Shaping a nanobody against a PadR family regulator

The starting design is a nanobody modelled against an Actinomycetes protein that contains the N-terminal domain of a PadR transcription regulator.

Target sequence: MNHTRSLPEPGDEPDGREATAIHLQELRRGTVVLACLRLLAQPGYGYGLLEDLQARGFDTDANTLYPLLRRLEKQGHLLSEWNTDEARPRKFYRTSAEGHRLAEALTDDFRAIAAAISDLPQEN

Starting nanobody: EVQLVESGGGLVQPGGSLTLSCAASGSIEEDNFHAWYRQAPGKKRELVAGINEKGRTYYADSVKGRFTISRDNAKNSVYLQMNSLRAEDTAVYYCAVFYWDGEWSGHWGQGTLVTVSS

This is the structural model for those sequences.
């Protein structure tokens, strides 16, 4: 299903809730790789992973997730196989040893960023 | 949008050979699994052979060593070379393509009949 949003007219601005949501999604965008690597510690199919990500608040869709999984596999962070034991073959993924090391590094950096932000001046 | 058209079926004697072809029209997703299925009268449709986007092949035990699947990406086509045919290979053969993103994302051809008989 294609859903095309009309461009805003000149002078039309997103309301405050919509603008906040855009910034929250951009903050999360850099963490989708980490979420994928962590969720695929157990083997999984792409459609199940998409549902898990969406349920946890990641704003992603199949057109975004496909290229990401392909890139992670080409980089060696995911392994994939086709399961032909059922009526239809389905591609599944799991995080490789290198992928787990990347997930650990990303987790460590995420924690360091959180600590650094907590040290910044706040209003009050 | 994607259409798959099989050809090459027919009547052949036991021990004979046939080559089935599957031509695809339209855009195929990069991560794909092309497959040949067959269905004999009164039986469930079964996977016979498959080939993924990287060229890795899969075969049912009943056809290993006799059938060979191949693909030609320039012609957007997949082939099934069937050798040493037996009466139990008689079936309608279907070509299909499946994608990573879900169990419902595939396309099927209309089938081609292979009859192995004296």
């Amino acid at each position: 299903m294609n859903h095309t949003r009309s461009l805003p007219e000149p002078g039309d601005e997103p309301d405050g809730r919509e603008a906040t949501a855009i910034h929250l999604q951009e903050l999360r965008r850099g963490t989708v790789v980490l979420a994928c690597l962590r969720l695929l510690a157990q083997p999984g199919y792409g459609y199940g992973l998409l549902e898990d990500l969406q349920a946890r608040g990641f704003d992603t869709d199949a057109n975004t997730l496909y290229p990401l999984l392909r890139r992670l596999e080409k980089q060696g962070h995911l392994l994939s196989e086709w399961n032909t034991d059922e009526a239809r073959p389905r591609k599944f993924y799991r995080t490789s040893a290198e992928g787990h090391r990347l997930a650990e590094a990303l987790t460590d950096d995420f924690r360091a960023i959180a600590a650094a932000i907590s040290d910044l001046p706040q209003e009050n | 949008e994607v259409q798959l058209v099989e050809s090459g079926g027919g009547l052949v004697q036991p021990g004979g050979s046939l080559t089935l072809s599957c031509a695809a029209s339209g855009s195929i997703e990069e991560d794909n699994f092309h497959a040949w299925y067959r269905q004999a009268p009164g039986k469930k449709r079964e996977l016979v052979a498959g080939i993924n986007e990287k060229g890795r092949t899969y075969y049912a035990d009943s056809v290993k060593g006799r059938f060979t699947i191949s693909r030609d990406n320039a012609k957007n086509s997949v082939y099934l070379q069937m050798n040493s045919l037996r009466a139990e290979d008689t079936a309608v053969y279907y070509c299909a393509v499946f994608y990573w993103d879900g169990e419902w994302s595939g396309h099927w051809g209309q089938g081609t009949l292979v009859t192995v008989s004296s």

Residues are numbered sequentially along each chain, not by an antibody scheme. Structures are computed, and each effect comes from scoring a predicted interface, not from measurement.

All three binding loops reach the target. In CDR1, the binder's E30 forms a salt bridge with target K74, D31 pairs with target R70 and K91, and F33 rests on target W82, T84 and P89. In CDR2, N52 and E53 meet target W82, E53 also pairs with target K91, K54 pairs with target E73, and Y58 leans on target T84. In CDR3, F98 lies against target R88 and P89, while W100 and D101 meet target Y66. From the framework, L47 touches target T84 and Y37 hydrogen bonds to the backbone of target A87.

Trial 1 makes the swaps Y58->S in CDR2 and E103->D in CDR3, and the variant is predicted to bind more weakly. Serine removes the ring that lay on target T84, whereas binder E103 had no lasting contact to lose. The ring is the likelier cause, but the variant cannot be placed reliably on the target. The starting design stays.

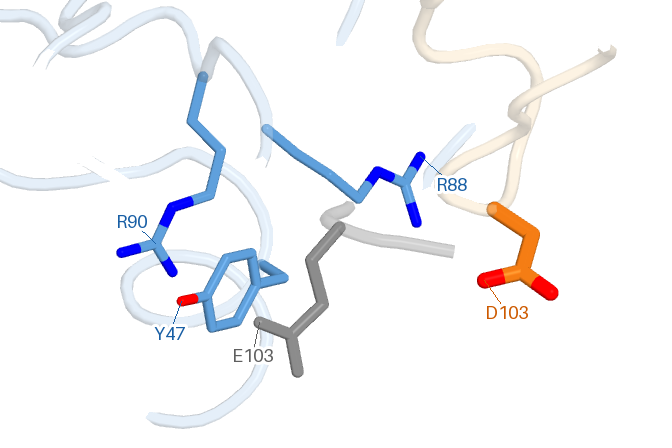
E103->D with the variant laid onto the earlier pose, showing the old side chain in gray, the new in orange, and target Y47, R88 and R90 in blue. Throughout, dashed lines are the polar contacts of just the one model drawn; the discussion ignores those that don't recur across predictions.

Trial 2 combines E30->D in CDR1 with K54->G in CDR2, and predicted affinity rises. The salt bridges to target K74 and E73 disappear, and the shorter D30 only grazes target R70. The pose shifts: binder N52 leaves target W82, binder E53 trades target W82 and K91 for R70, and binder Y58 and W104 settle against target E81 and W82 respectively. The benefit may come from this new seating as a whole. Both swaps are kept.

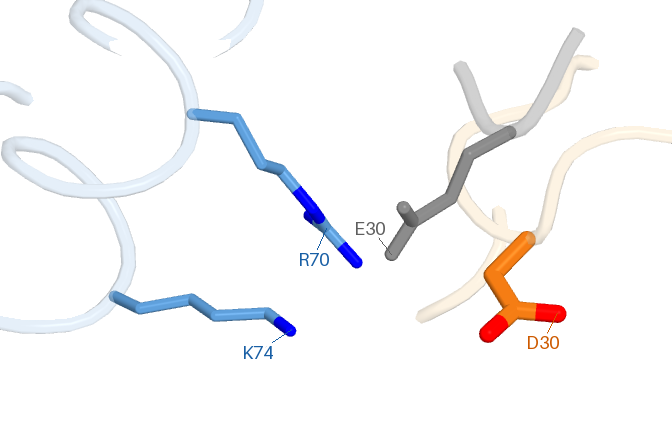
E30->D beside target R70 and K74.

In trial 3, D30->L in CDR1 and Y58->D in CDR2 are predicted to weaken binding greatly. In the best design so far, Y58 covers target E81, W82 and T84, hydrogen bonding to E81 and the W82 backbone. Aspartate is shorter and would bring negative charge toward target E81, a plausible penalty, though the variant's pose is too uncertain to confirm it. Neither swap is kept.

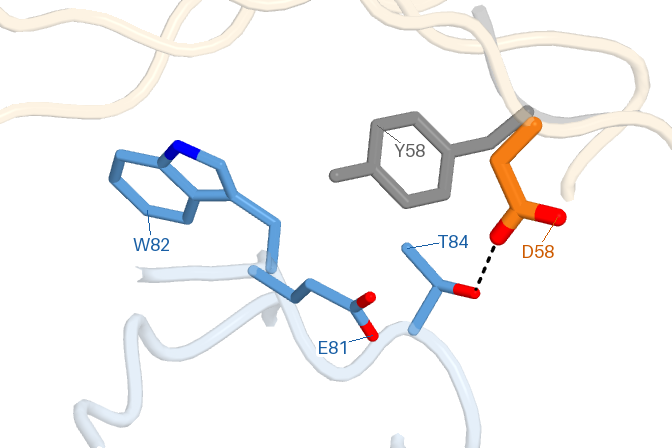
Y58->D with target E81, W82 and T84.

Trial 4, Y58->N in CDR2 with W100->M in CDR3, is inferior by the score. It removes both the tyrosine along the target's strand and the tryptophan against target A62 and Y66. No dependable pose emerges, so lost aromatic packing is only a likely explanation. The pair is dropped.

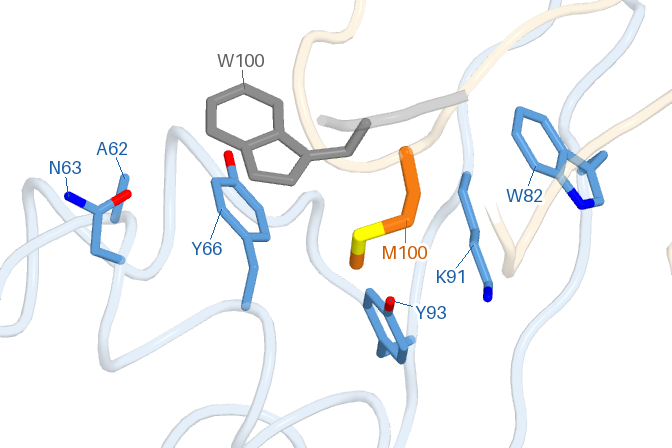
W100->M among target A62, N63, Y66, W82, K91 and Y93.

Trial 5 places D30->A and F33->I in CDR1, and predicted affinity falls sharply. Binder D30 hardly reached the target, while F33 lay across target W82, T84 and P89. Branched isoleucine may be a poor substitute for a flat ring there, although the variant's placement is unresolved. Both swaps are discarded.

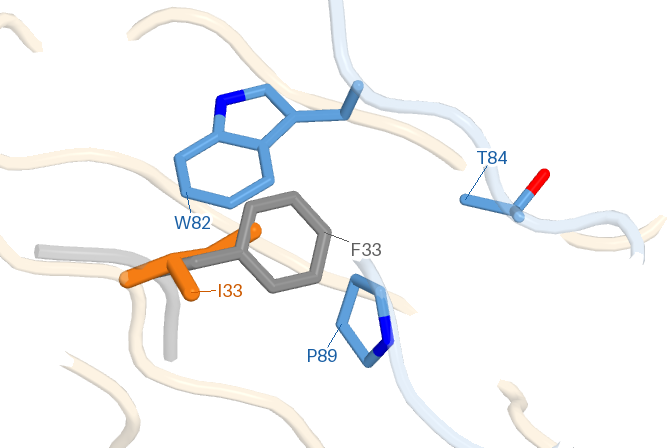
F33->I with target W82, T84 and P89.

With Y58->T in CDR2 and F98->M in CDR3, trial 6 is predicted to bind far more weakly. Threonine probably cannot span target E81 to T84 as tyrosine did, and flexible methionine replaces a ring that rested on target R88 and P89. Without a trustworthy pose, either could be responsible. Neither goes forward.

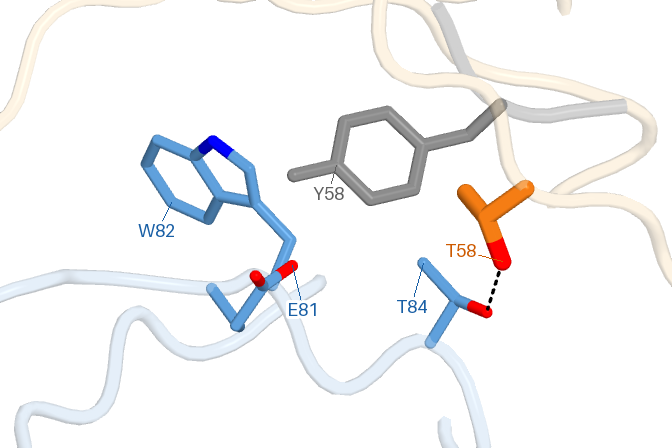
Y58->T near target E81, W82 and T84.

Trial 7 pairs D31->I in CDR1 with W104->Q in CDR3, and predicted affinity is essentially unchanged. Isoleucine gives up the contacts with target R70 and K91, but also removes a negative charge near target E73. Glutamine leaves target W82. As the pose shifts, binder N52 and E53 regain target W82 and binder N32 joins them, while E53 loses target R70 and Y58 loses target E81. Gains and losses seem to cancel, and the trial 2 design stays.

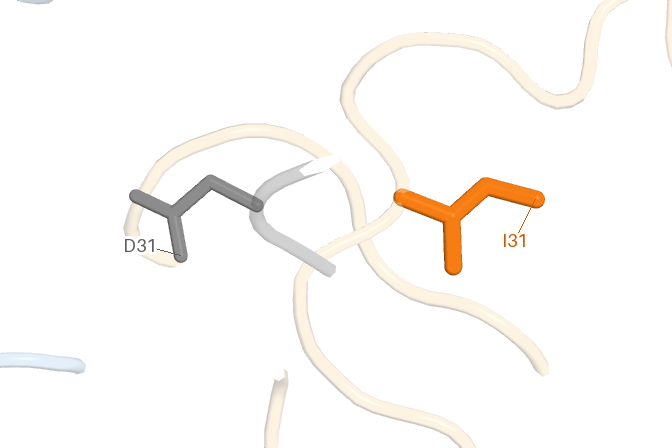
D31->I with the old binder laid onto the new pose and no target residue close enough to draw.

Trial 8 brings Y58->K to CDR2 and W100->P to CDR3, and the variant is predicted to bind more tightly. Lysine preserves the hydrogen bond to the target's W82 backbone and the packing on T84, and forms a salt bridge with target E81. Its length may supply what the shorter replacements lacked. Proline keeps contact with target Y66 and nestles against target W82 and K91, while binder W104 comes off W82. The swaps share the credit, and both are carried forward.

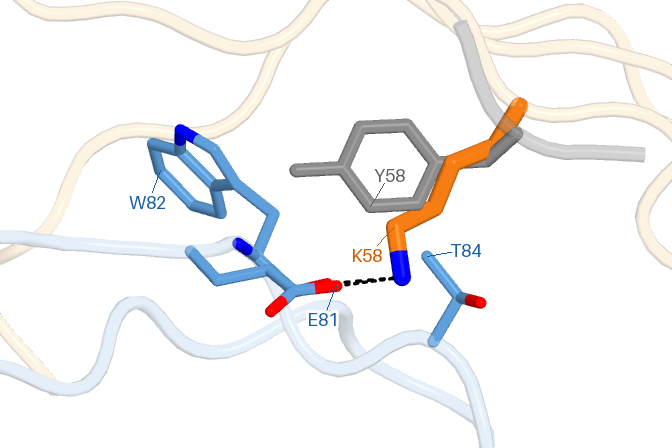
Y58->K with target E81, W82 and T84.

Trial 9 changes neighbours in CDR3, D101->R and G102->P, and is superior by the score. Aspartate lay against target Y66 alone. Arginine also reaches target A62, hydrogen bonds to target N63 and makes a backbone hydrogen bond with target R88. Where glycine merely brushed target Y66, proline sits against target Y47 and may also stiffen the loop. Both join the best design so far.

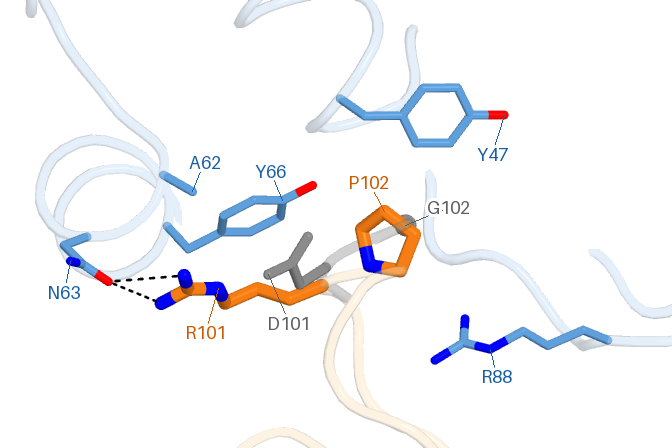
D101->R and G102->P with target Y47, A62, N63, Y66 and R88.

Trial 10 reverses charges with E53->R in CDR2 and R101->E in CDR3, and predicted affinity falls. Binder position 53 loses its salt bridge to target R70, as expected when an acid becomes a base. E101 finds hydrogen bonds to target Y66 and the Y47 backbone, plus a salt bridge with target R90, but abandons target A62 and N63, and binder P102 leaves Y47. The new bonds apparently do not repay the losses, and the swaps are dropped.

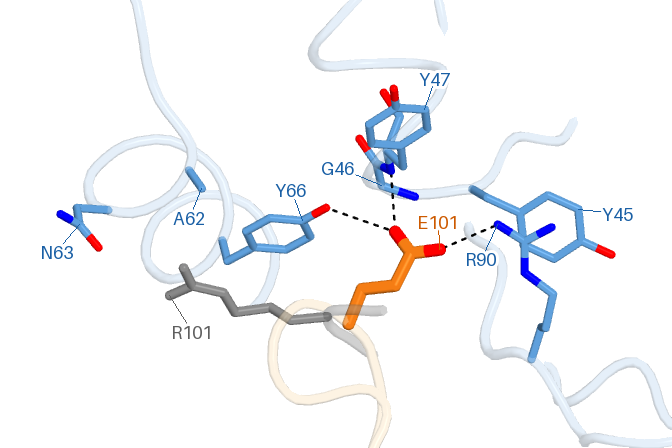
R101->E amid target Y47, A62, N63, Y66 and R90.

In trial 11, K58->N in CDR2 and R101->V in CDR3 are predicted to weaken binding. Asparagine loses the bonds to target E81 and W82, and valine retains only target Y66. Other contacts go too, including binder P102 on target Y47, although binder W104 gains packing on target R88 and R90. Both replacements look too short for the old partners, and neither is kept.

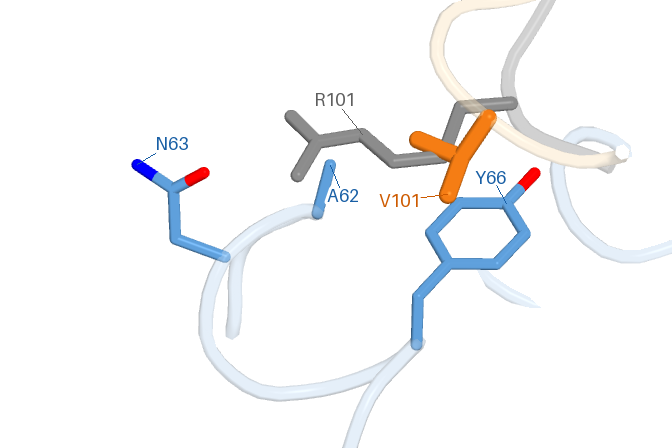
R101->V beside target A62, N63 and Y66.

Trial 12 introduces H34->M in CDR1 and G106->D in CDR3, which together are predicted to strengthen binding. Glycine offered no stable contact, whereas aspartate lies against target R88 and pairs with its charge. That plausibly outweighs the lost backbone hydrogen bonds from binder R101 and W104 to the same arginine. Binder position 34 has no consistent contact before or after, though an indirect effect is possible. Both swaps are retained.

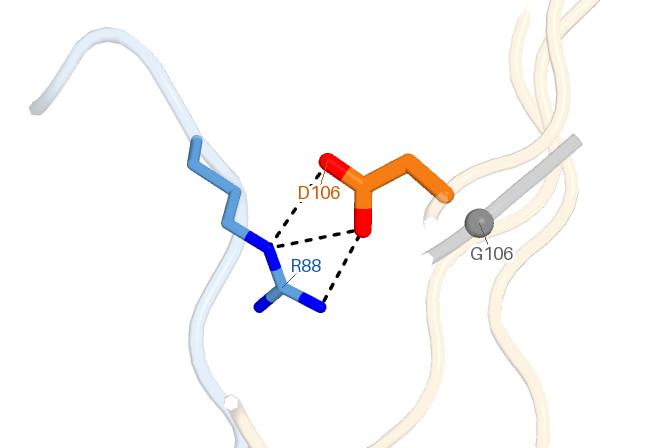
G106->D with target R88.

Trial 13, R56->K in CDR2 with P100->F in CDR3, is inferior by the score. Lysine preserves the salt bridge to target E81, and phenylalanine adds target R70 to proline's partners. However, binder D31 stops packing against R70 and binder P102 leaves target Y47. A larger residue may win contacts for itself while displacing its neighbours. The trial 12 design stays.

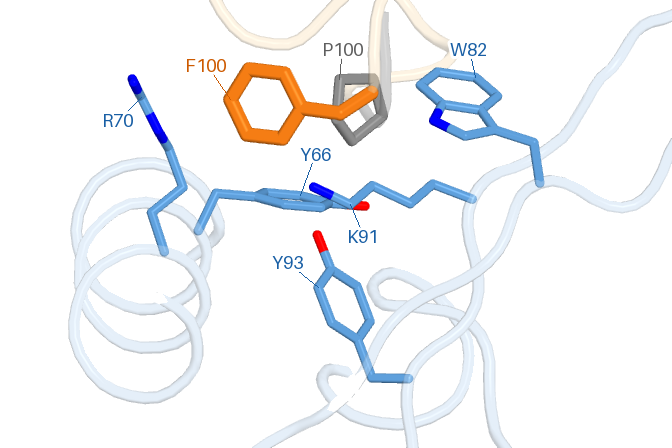
P100->F among target Y66, R70, W82, K91 and Y93.

Trial 14 makes D31->Y in CDR1 and F98->Y in CDR3, and the variant is predicted to bind much more weakly. Y31 exchanges salt bridges with target R70 and K91 for hydrogen bonds to target E73 and K91. Binder E53 switches from R70 to K91, close to the like charge of target E73, and binder P102 loses target Y47. Y98 still covers target R88 and P89. Disturbed charge pairing may contribute, but D31 was replaced without net cost in trial 7, so the added hydroxyl at 98 is also suspect. Both swaps are set aside.

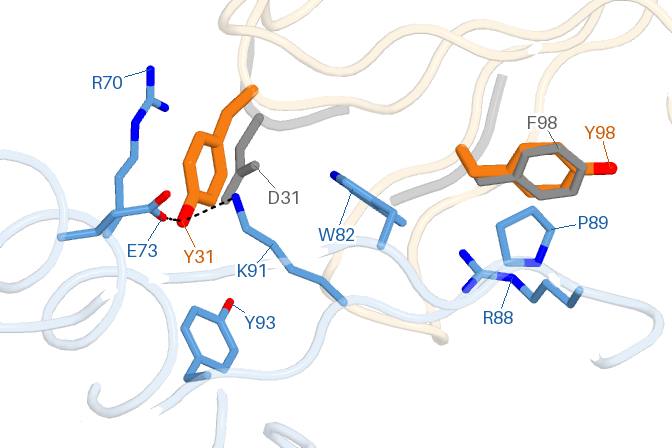
D31->Y and F98->Y with target R70, E73, W82, R88, P89 and K91.

In trial 15, N32->P in CDR1 accompanies F98->V in CDR3, and predicted affinity falls steeply. Binder position 32 still skims target W82, valine still meets target R88 and P89, and binder D31 loses its packing on target R70. These contacts do not explain so large a fall. Valine may fill the space poorly, or proline may strain CDR1. Neither is adopted.

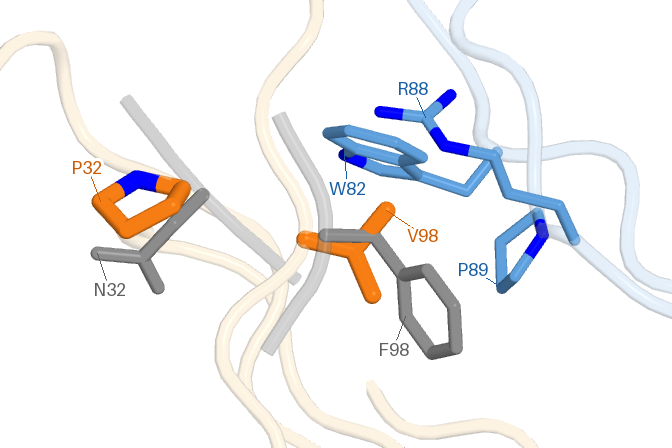
F98->V and N32->P with target W82, R88 and P89.

Trial 16 tests R56->Y in CDR2 with R101->L in CDR3, and the pair is predicted to weaken binding. Tyrosine scarcely reaches target E81, where arginine made a salt bridge. Leucine keeps the packing on target A62 and Y66, but its side chain cannot hydrogen bond to target N63. The lost polar interactions are the likely cost, and the swaps are dropped.

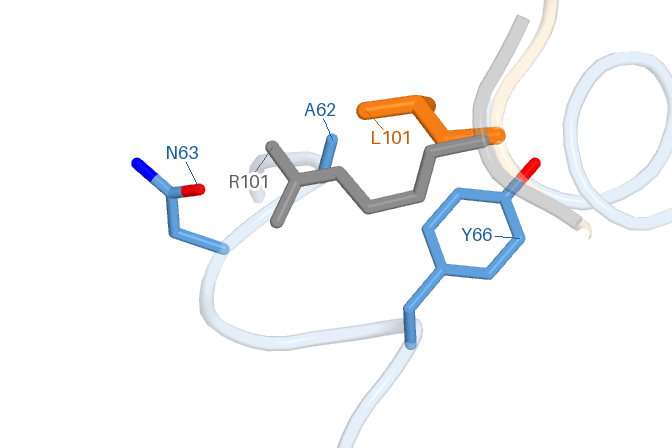
R101->L near target A62, N63 and Y66.

Trial 17 combines F33->H in CDR1 with R101->K in CDR3 and is far inferior by the score. The smaller, more polar histidine holds target W82 and P89 but loses T84. Lysine keeps target Y66 and gains a backbone hydrogen bond with target R88, yet misses target A62 and N63, and binder P102 leaves target Y47. Conserving a ring and a charge appears insufficient, and neither swap is kept.

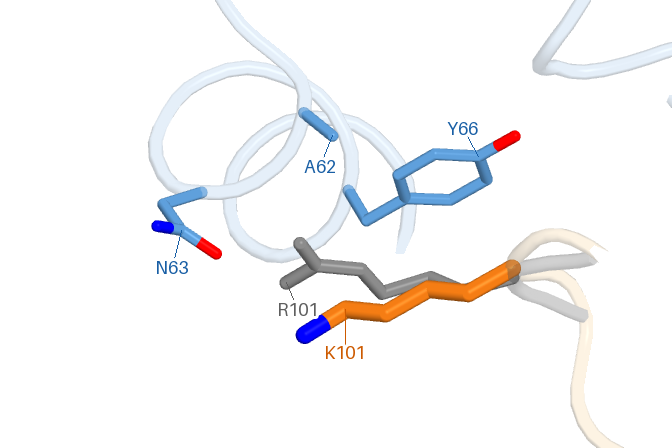
R101->K with target A62, N63 and Y66.

The overall best is the trial 12 design, which is predicted to bind far more tightly than the start and has a confidently modelled interface. It carries E30->D, H34->M, K54->G, Y58->K, W100->P, D101->R, G102->P and G106->D.

Final nanobody: EVQLVESGGGLVQPGGSLTLSCAASGSIEDDNFMAWYRQAPGKKRELVAGINEGGRTKYADSVKGRFTISRDNAKNSVYLQMNSLRAEDTAVYYCAVFYPRPEWSDHWGQGTLVTVSS

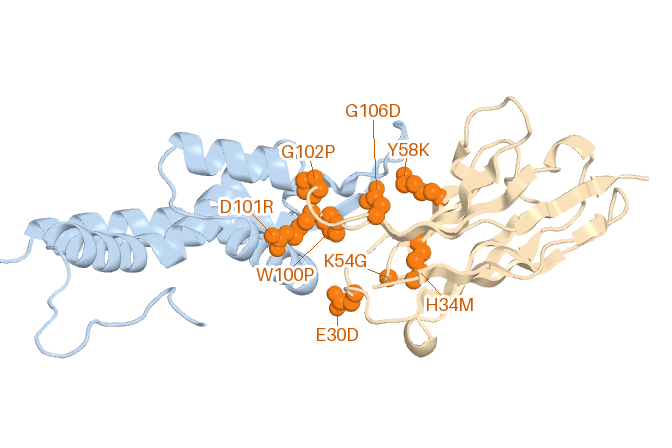
The whole final complex, with the target in pale blue, the binder in pale orange and side chains that differ from the start as orange spheres.

Because every trial changes a pair of residues, the preferences of single positions remain inferences. At the centre, the predictions favor phenylalanine at binder positions 33 and 98, covering target W82, T84, R88 and P89. Around these rings they favor complementary charge: acids at binder 30, 31 and 53 facing the target's R70 and K91 patch, an acid at 106 for target R88, and long basic side chains at 56 and 58 for target E81. In CDR3 they favor an arginine at 101 that reaches target A62, N63 and Y66, flanked by prolines, with P100 against target Y66, W82 and K91 and P102 against target Y47.

The predictions argue against short side chains at binder 58, against replacing either central phenylalanine or R101 even with a close relative, and against swaps that pull binder P102 away from target Y47.